# Fitting a nanobody to the terminase small subunit

The site on this Pseudomonadota terminase small subunit poses a mixed chemical problem. Its helices and a connecting loop display small and branched hydrophobic residues among charged and polar ones, so a binder must cover greasy surface without stranding polar groups.

Target sequence: MRPRNEEASMLSRELDILMGERQRLLEVVGAAAALIASLDSRALPPTAVKSADLVATSINALSDETLRDALAAVRAEIEDGEPDDGEREGERVVSH

Starting nanobody sequence: EVQLVESGGGLVQAGGSLRLSCVASGITVSGNVMAWYRQPPGNERDWVATIIAGFARYADSVKGRFTVSRDNAKNTLYLQMNSLEPEDTATYYCWDFSRRIWGQGTLVTVSS

The predicted pose of the binder on its target:
Amino acid sequence: MRPRNEEASMLSRELDILMGERQRLLEVVGAAAALIASLDSRALPPTAVKSADLVATSINALSDETLRDALAAVRAEIEDGEPDDGEREGERVVSH
Amino acid sequence: EVQLVESGGGLVQAGGSLRLSCVASGITVSGNVMAWYRQPPGNERDWVATIIAGFARYADSVKGRFTVSRDNAKNTLYLQMNSLEPEDTATYYCWDFSRRIWGQGTLVTVSS
Repeated sequence: MRPRNEEASMLSRELDILMGERQRLLEVVGAAAALIASLDSRALPPTAVKSADLVATSINALSDETLRDALAAVRAEIEDGEPDDGEREGERVVSH
Repeated sequence: EVQLVESGGGLVQAGGSLRLSCVASGITVSGNVMAWYRQPPGNERDWVATIIAGFARYADSVKGRFTVSRDNAKNTLYLQMNSLEPEDTATYYCWDFSRRIWGQGTLVTVSS
């Protein structure tokens, strides 16, 4: 039996697990962003605002690819439950 | 120190369009939760839109007509307002969610 085949099979399984975990984390990121966008910081205690700022800072530190994937994950979830075309980034080109 | 400066307001006919700008200093627009509010004459400030990491939410009264966007190179937040109606008449304010500060505001007047 070739060790290369066994190594490739194990690597493929490991990648599947990691990609599944990545998808779940992307959903958390997108949900956190959507939650923060729904809040009025005027009505929040300072500690809640500070926590939301930490979330925002952490999200913005992600790569462009990861951010795009997280936004897509939230849009798919929103479209299933509450369709809303006006919030899509794709309809508004992000300026560079 | 953090400063937000709104501009782009003016007088416009109903059905018209305006684009508001909010230039920030002391913070990066892309790194923060930013929002637009408006205050109609003699009334309280009302939420208009919030943006975080390219994700935007809008008040029901402006959905489909207003779009928030950012230009990271200019550290500027925009509000594109289309299909304006007299009820949109207000002073529009940029808001930094975490520092809880306002800009000076820019007046938009929509005439019938």

Residues are numbered sequentially along each chain, not by an antibody scheme. Every structure and outcome here is computed from modeled complexes rather than measured. Each variant is compared with the parent sequence, the best design so far.

## 1. Positions 98 and 99

Problem: What follows from changing the binder's serine 98 to tyrosine and arginine 99 to methionine, both in CDR3?

Solution: Predicted affinity is lower. Ser98 hydrogen-bonds to target Asp53, while Arg99 has no stable partner. The variant cannot be placed reliably, but a bulky ring may disrupt that bond.

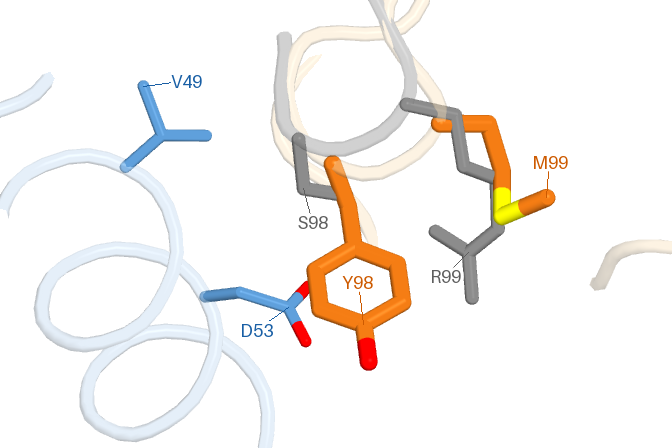
Tyr98 and Met99 overlaid near target Val49 and Asp53, with old side chains gray, new ones orange and target residues blue. Dashes in these pictures mark polar contacts in a single prediction; the text counts only contacts that most of the models share.

## 2. Positions 30, 33 and 98

Problem: How does the binder fare with serine 30 to glycine and valine 33 to phenylalanine in CDR1, plus serine 98 to arginine?

Solution: The combination is expected to hurt binding. Ser30's backbone bonds to target Asn60, and Val33 rests against target Ile36. Phenylalanine might crowd that contact, although an uncertain model leaves all three changes suspect.

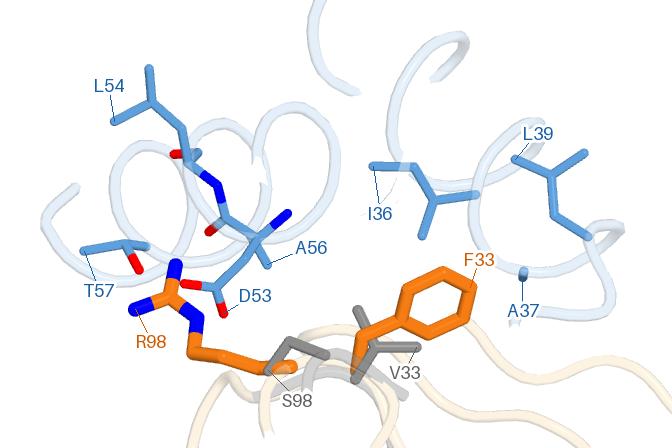
Phe33 and Arg98 overlaid near target Ile36 and Asp53.

## 3. Position 98

Problem: What does serine 98 to asparagine do alone?

Solution: It is predicted to diminish binding, and no dependable complex emerges. Asparagine can donate hydrogen bonds, but its amide may meet target Asp53 less well than serine's short hydroxyl does.

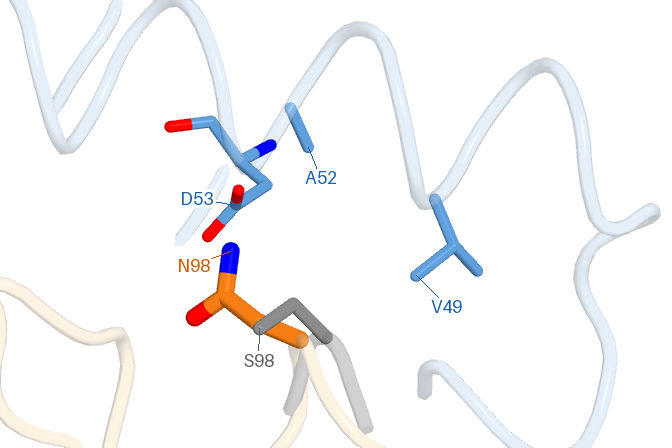
Asn98 overlaid near target Val49, Ala52 and Asp53.

## 4. Positions 30, 56 and 58

Problem: What is the effect of serine 30 to aspartate, with alanine 56 to glutamate and tyrosine 58 to leucine in CDR2?

Solution: The predicted effect is negative. Binder Ala56 has no lasting contact and Tyr58 only grazes target Arg92, so the old contacts explain little and the new ones are unresolved. Added negative charge may suit this acidic target poorly.

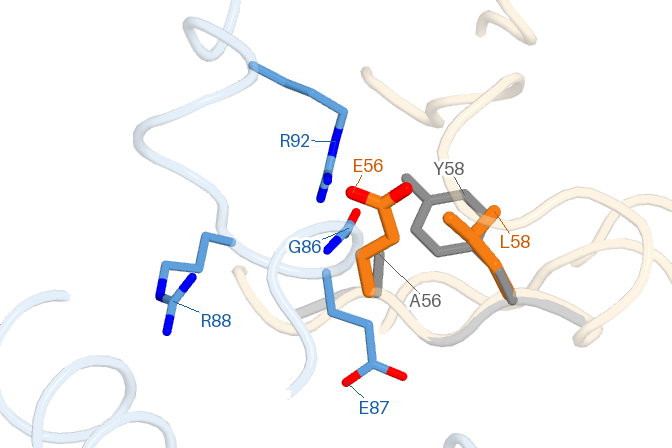
Glu56 and Leu58 overlaid near target Glu87, Arg88 and Arg92.

## 5. Positions 33 and 52

Problem: What happens with valine 33 to isoleucine and, in CDR2, isoleucine 52 to asparagine?

Solution: Predicted affinity falls. Binder Ile52 nestles among target Ala33, Ile36 and Ala56, which offer an amide no side-chain hydrogen bonds. That mismatch is plausible, but the variant's placement is unclear and Ile33 could contribute.

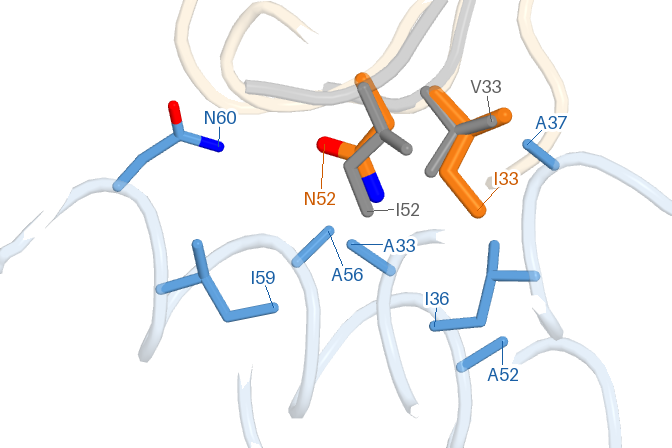
Asn52 and Ile33 overlaid near target Ala33, Ile36 and Ala56.

## 6. Positions 32, 55 and 97

Problem: Consider asparagine 32 to serine in CDR1, phenylalanine 55 to tyrosine in CDR2 and phenylalanine 97 to isoleucine in CDR3. What results?

Solution: Together they are expected to hurt. Binder Asn32 makes only glancing contacts, but Phe55 covers target Ala33, Ala34, Leu71 and Val74, and Phe97 spans target Ile36, Leu39, Ser41, Val49 and Ala52. Altering either ring could spoil a hydrophobic fit, though the model is too uncertain to tell.

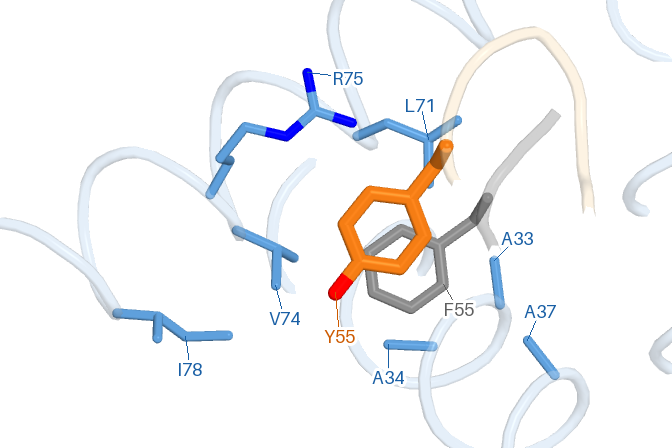
Tyr55 near target Ala33, Ala34, Leu71 and Val74.

## 7. Positions 52, 57 and 100

Problem: How do isoleucine 52 to lysine, arginine 57 to lysine in CDR2 and arginine 100 to serine in CDR3 affect binding?

Solution: They are predicted to diminish it, leaving no clear binding mode. Lys52 would bring charge into a hydrophobic patch. Also at risk are Arg57's contacts with target Ala37 and Ser38, and Arg100's hydrogen bond to the target Leu44 backbone.

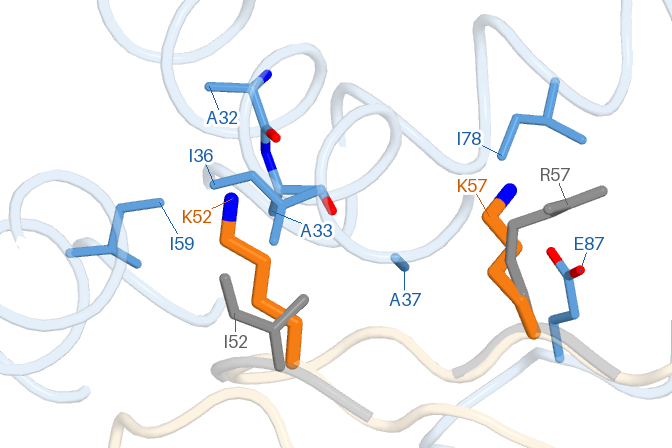
Lys57 and Lys52 overlaid near target Ala33, Ile36 and Ala37.

## 8. Positions 56 and 97

Problem: What comes of alanine 56 to threonine with phenylalanine 97 to leucine?

Solution: Predicted affinity is lower, and the variant's position is uncertain. Binder Ala56 has no steady partner, so suspicion falls on Leu97, which probably covers less than the ring does between target Leu39 and Ala52.

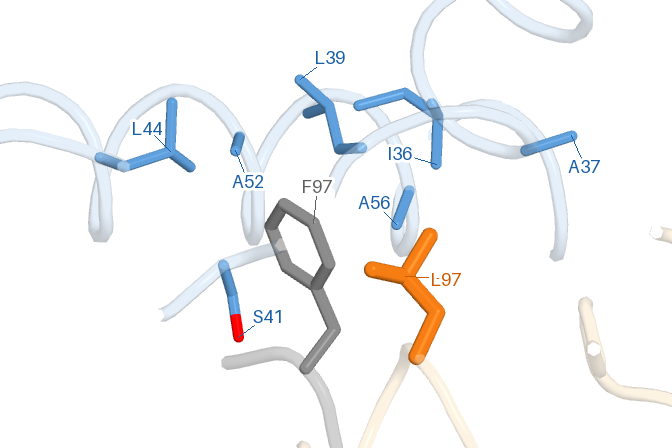
Leu97 near target Ile36, Leu39, Ser41 and Ala52.

## 9. Positions 32 and 98

Problem: What follows from asparagine 32 to leucine with serine 98 to arginine?

Solution: The pair is predicted to boost binding and enters the parent sequence. Where Asn32 merely brushes target Asp53 and Asn60, Leu32 lies against target Ala56, Thr57 and Asn60. Arg98 replaces a hydrogen bond to Asp53 with a salt bridge, while Phe97 loses touch with target Ile36. Neither change earns sole credit, particularly as Arg98 also appears in variant 2.

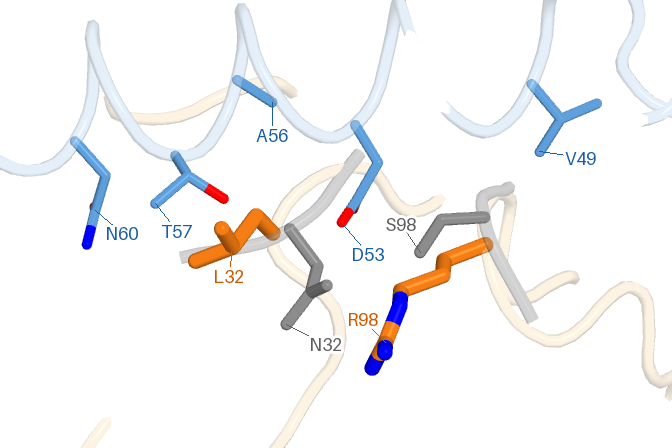
Arg98 and Leu32 near target Asp53, Ala56, Thr57 and Asn60.

## 10. Position 54

Problem: What does glycine 54 to leucine, in CDR2, do alone?

Solution: It is expected to hurt greatly. Gly54 just skims target Leu71, and the variant finds no convincing placement. In this parent sequence, the loop may be unable to accommodate a side chain there.

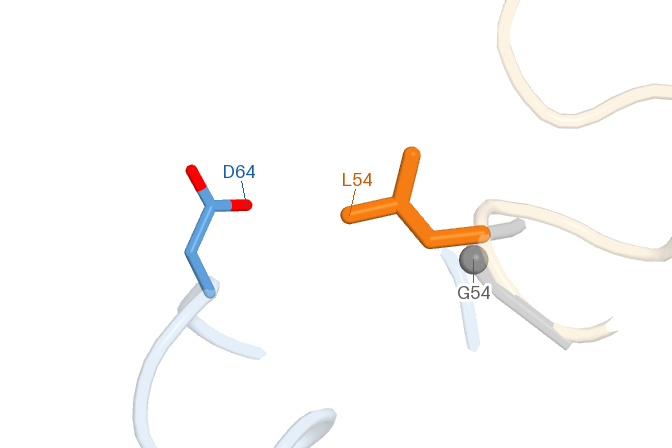
Leu54 overlaid near target Asp64.

## 11. Positions 52 and 98

Problem: How does isoleucine 52 to glutamine with arginine 98 to leucine fare?

Solution: Predicted affinity is far lower, with no trustworthy complex. Leucine cannot form the salt bridge to target Asp53, and glutamine brings polarity to the hydrophobic patch around target Ile36. Either mismatch could be responsible.

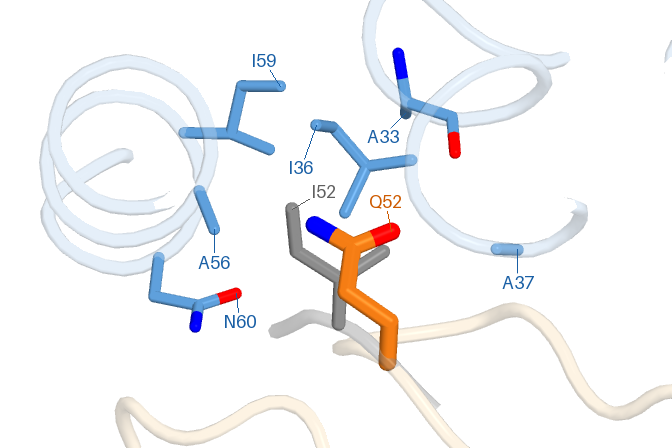
Gln52 near target Ala33, Ile36 and Ala56.

## 12. Position 29

Problem: What is the effect of valine 29 to isoleucine in CDR1?

Solution: The predicted effect is positive, and Ile29 joins the parent sequence. Neither residue steadily touches the target, so contacts do not explain the gain. The extra carbon might help shape the loop.

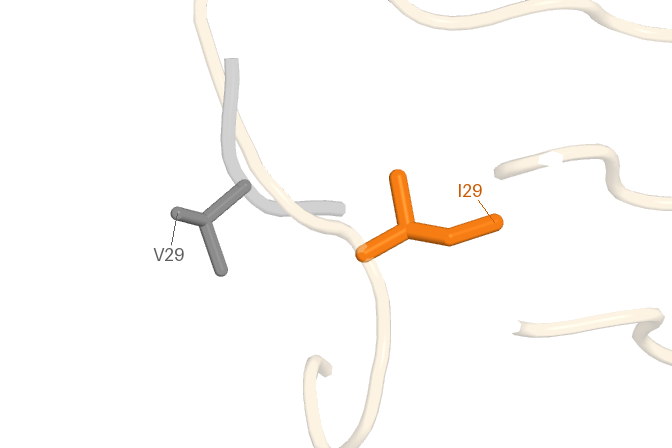
Val29 overlaid on Ile29, with no target residue close enough to draw.

## 13. Positions 30, 32 and 54

Problem: What happens with serine 30 to leucine, leucine 32 to valine and glycine 54 to leucine?

Solution: The set is expected to help, and all three changes are kept. In the current parent sequence Leu32 only grazes target Asp53 and Thr57, whereas Val32 settles against target Ala56, Thr57 and Asn60. Leu54 gains a hydrophobic partner in target Leu67, and Leu30 gives up serine's faint contact with Asn60. Given variant 10, Leu54's value seems to depend on the residues at binder positions 29, 30 or 32.

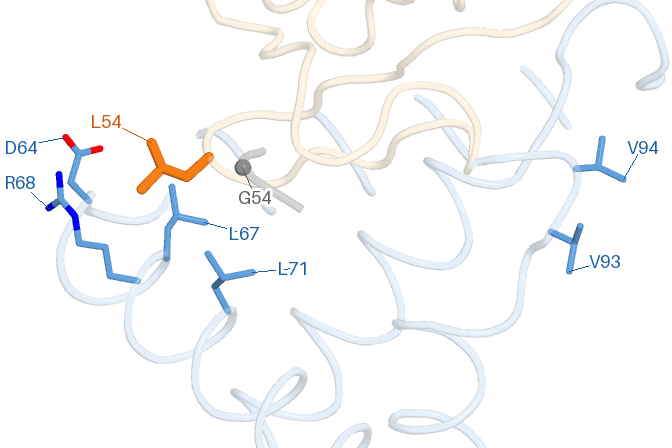
Leu54 near target Asp64, Leu67, Arg68 and Leu71.

## 14. Position 95

Problem: What results from tryptophan 95 to tyrosine in CDR3?

Solution: This is predicted to diminish binding sharply. Trp95 hydrogen-bonds to target Ser41 and leans on target Arg42. The variant's placement is unresolved, but tyrosine's smaller ring and differently positioned donor probably cannot do both jobs.

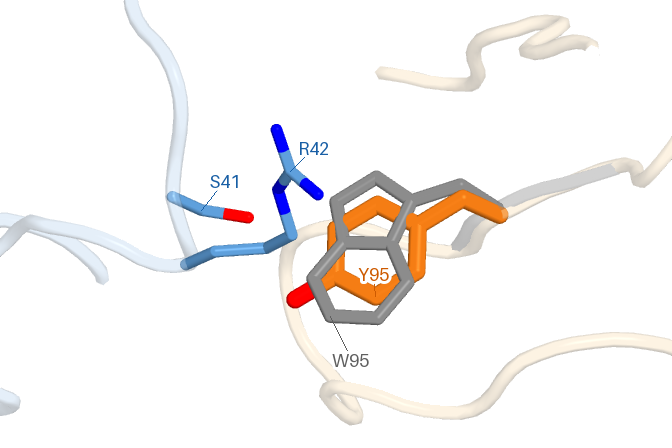
Tyr95 overlaid near target Ser41 and Arg42.

## 15. Positions 50 and 100

Problem: How do threonine 50 to phenylalanine in CDR2 and arginine 100 to glycine affect binding?

Solution: The predicted effect is strongly negative. Thr50 sits against target Ala37, where a ring may not fit, and glycine removes the side chain of Arg100, now hydrogen-bonded to the target Ser41 backbone. No reliable structure separates these possible costs.

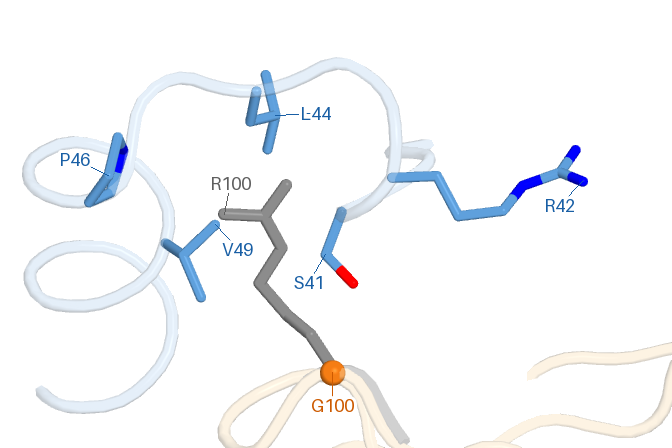
Gly100 overlaid near target Ser41, Arg42 and Leu44.

## 16. Position 97

Problem: What does phenylalanine 97 to valine do alone?

Solution: Predicted affinity drops steeply, and the complex becomes ill-defined. Phe97 reaches target Leu39, Ser41, Val49 and Ala52, and its backbone bonds to Ser41. Valine is likely too short to fill that space, so hydrophobicity alone seems insufficient.

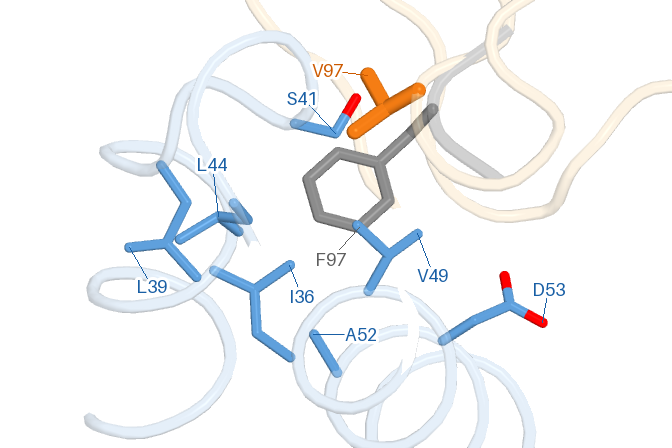
Val97 overlaid near target Leu39, Ser41, Val49 and Ala52.

## 17. Positions 55, 57 and 97

Problem: What comes of phenylalanine 55 to alanine, arginine 57 to lysine and phenylalanine 97 to tryptophan?

Solution: They are expected to hurt badly. Alanine removes a ring that now covers target Gly30, Ala33, Ala70 and Leu71. Lysine may alter the contacts with target Ala37 and Ser38, and tryptophan may overfill Phe97's space. With three changes and a doubtful model, the cause stays open.

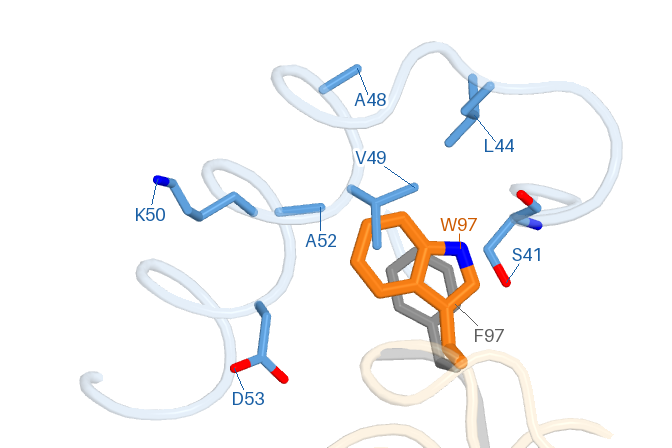
Trp97 overlaid near target Ser41, Leu44, Val49 and Ala52.

## What this target wants from a binder

Variant 13 is the best overall, carrying Ile29, Leu30, Val32, Leu54 and Arg98. Its predicted binding is far better than the starting design's, and its modeled interface is moderately confident.

Final sequence: EVQLVESGGGLVQAGGSLRLSCVASGITILGVVMAWYRQPPGNERDWVATIIALFARYADSVKGRFTVSRDNAKNTLYLQMNSLEPEDTATYYCWDFRRRIWGQGTLVTVSS

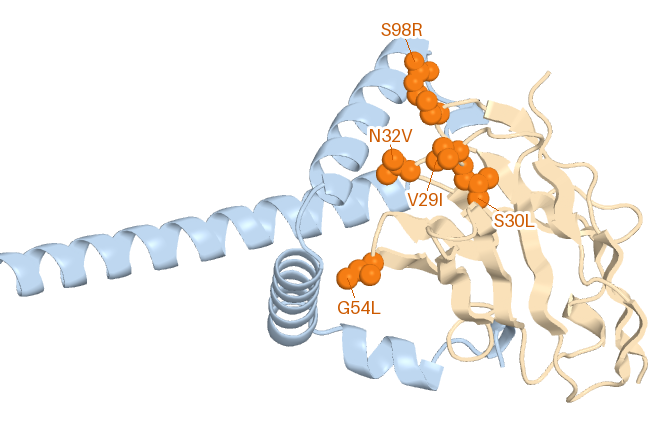
The final complex, with the target pale blue, the binder pale orange and side chains that differ from the start as orange spheres.

The predictions favor hydrophobic side chains along the target's helices: binder Val33 and Ile52 at target Ile36, Phe55 between target Ala33 and Leu71, and Val32 at target Ala56, Thr57 and Asn60. Binder Leu54 reaches target Leu67 but is favored only alongside the CDR1 changes, of which Ile29 helps without direct contact.

Around the target's loop, single changes support keeping binder Trp95 and Phe97. Binder Tyr37 and Arg100 add hydrogen bonds to target Asp40 and Ser41, while the framework's Tyr37 and Trp102 both meet target Arg42. Arginine is the retained choice at binder position 98, beside target Lys50 and Asp53, although its salt bridge is absent from the final model.

The predictions argue against a smaller side chain at binder position 97, tyrosine at 95 and asparagine at 98. More tentatively, because these changes come only in combinations, they disfavor polar or charged residues at 52, bulky rings at 33 and 50, and replacing Phe55, Arg57 or Arg100.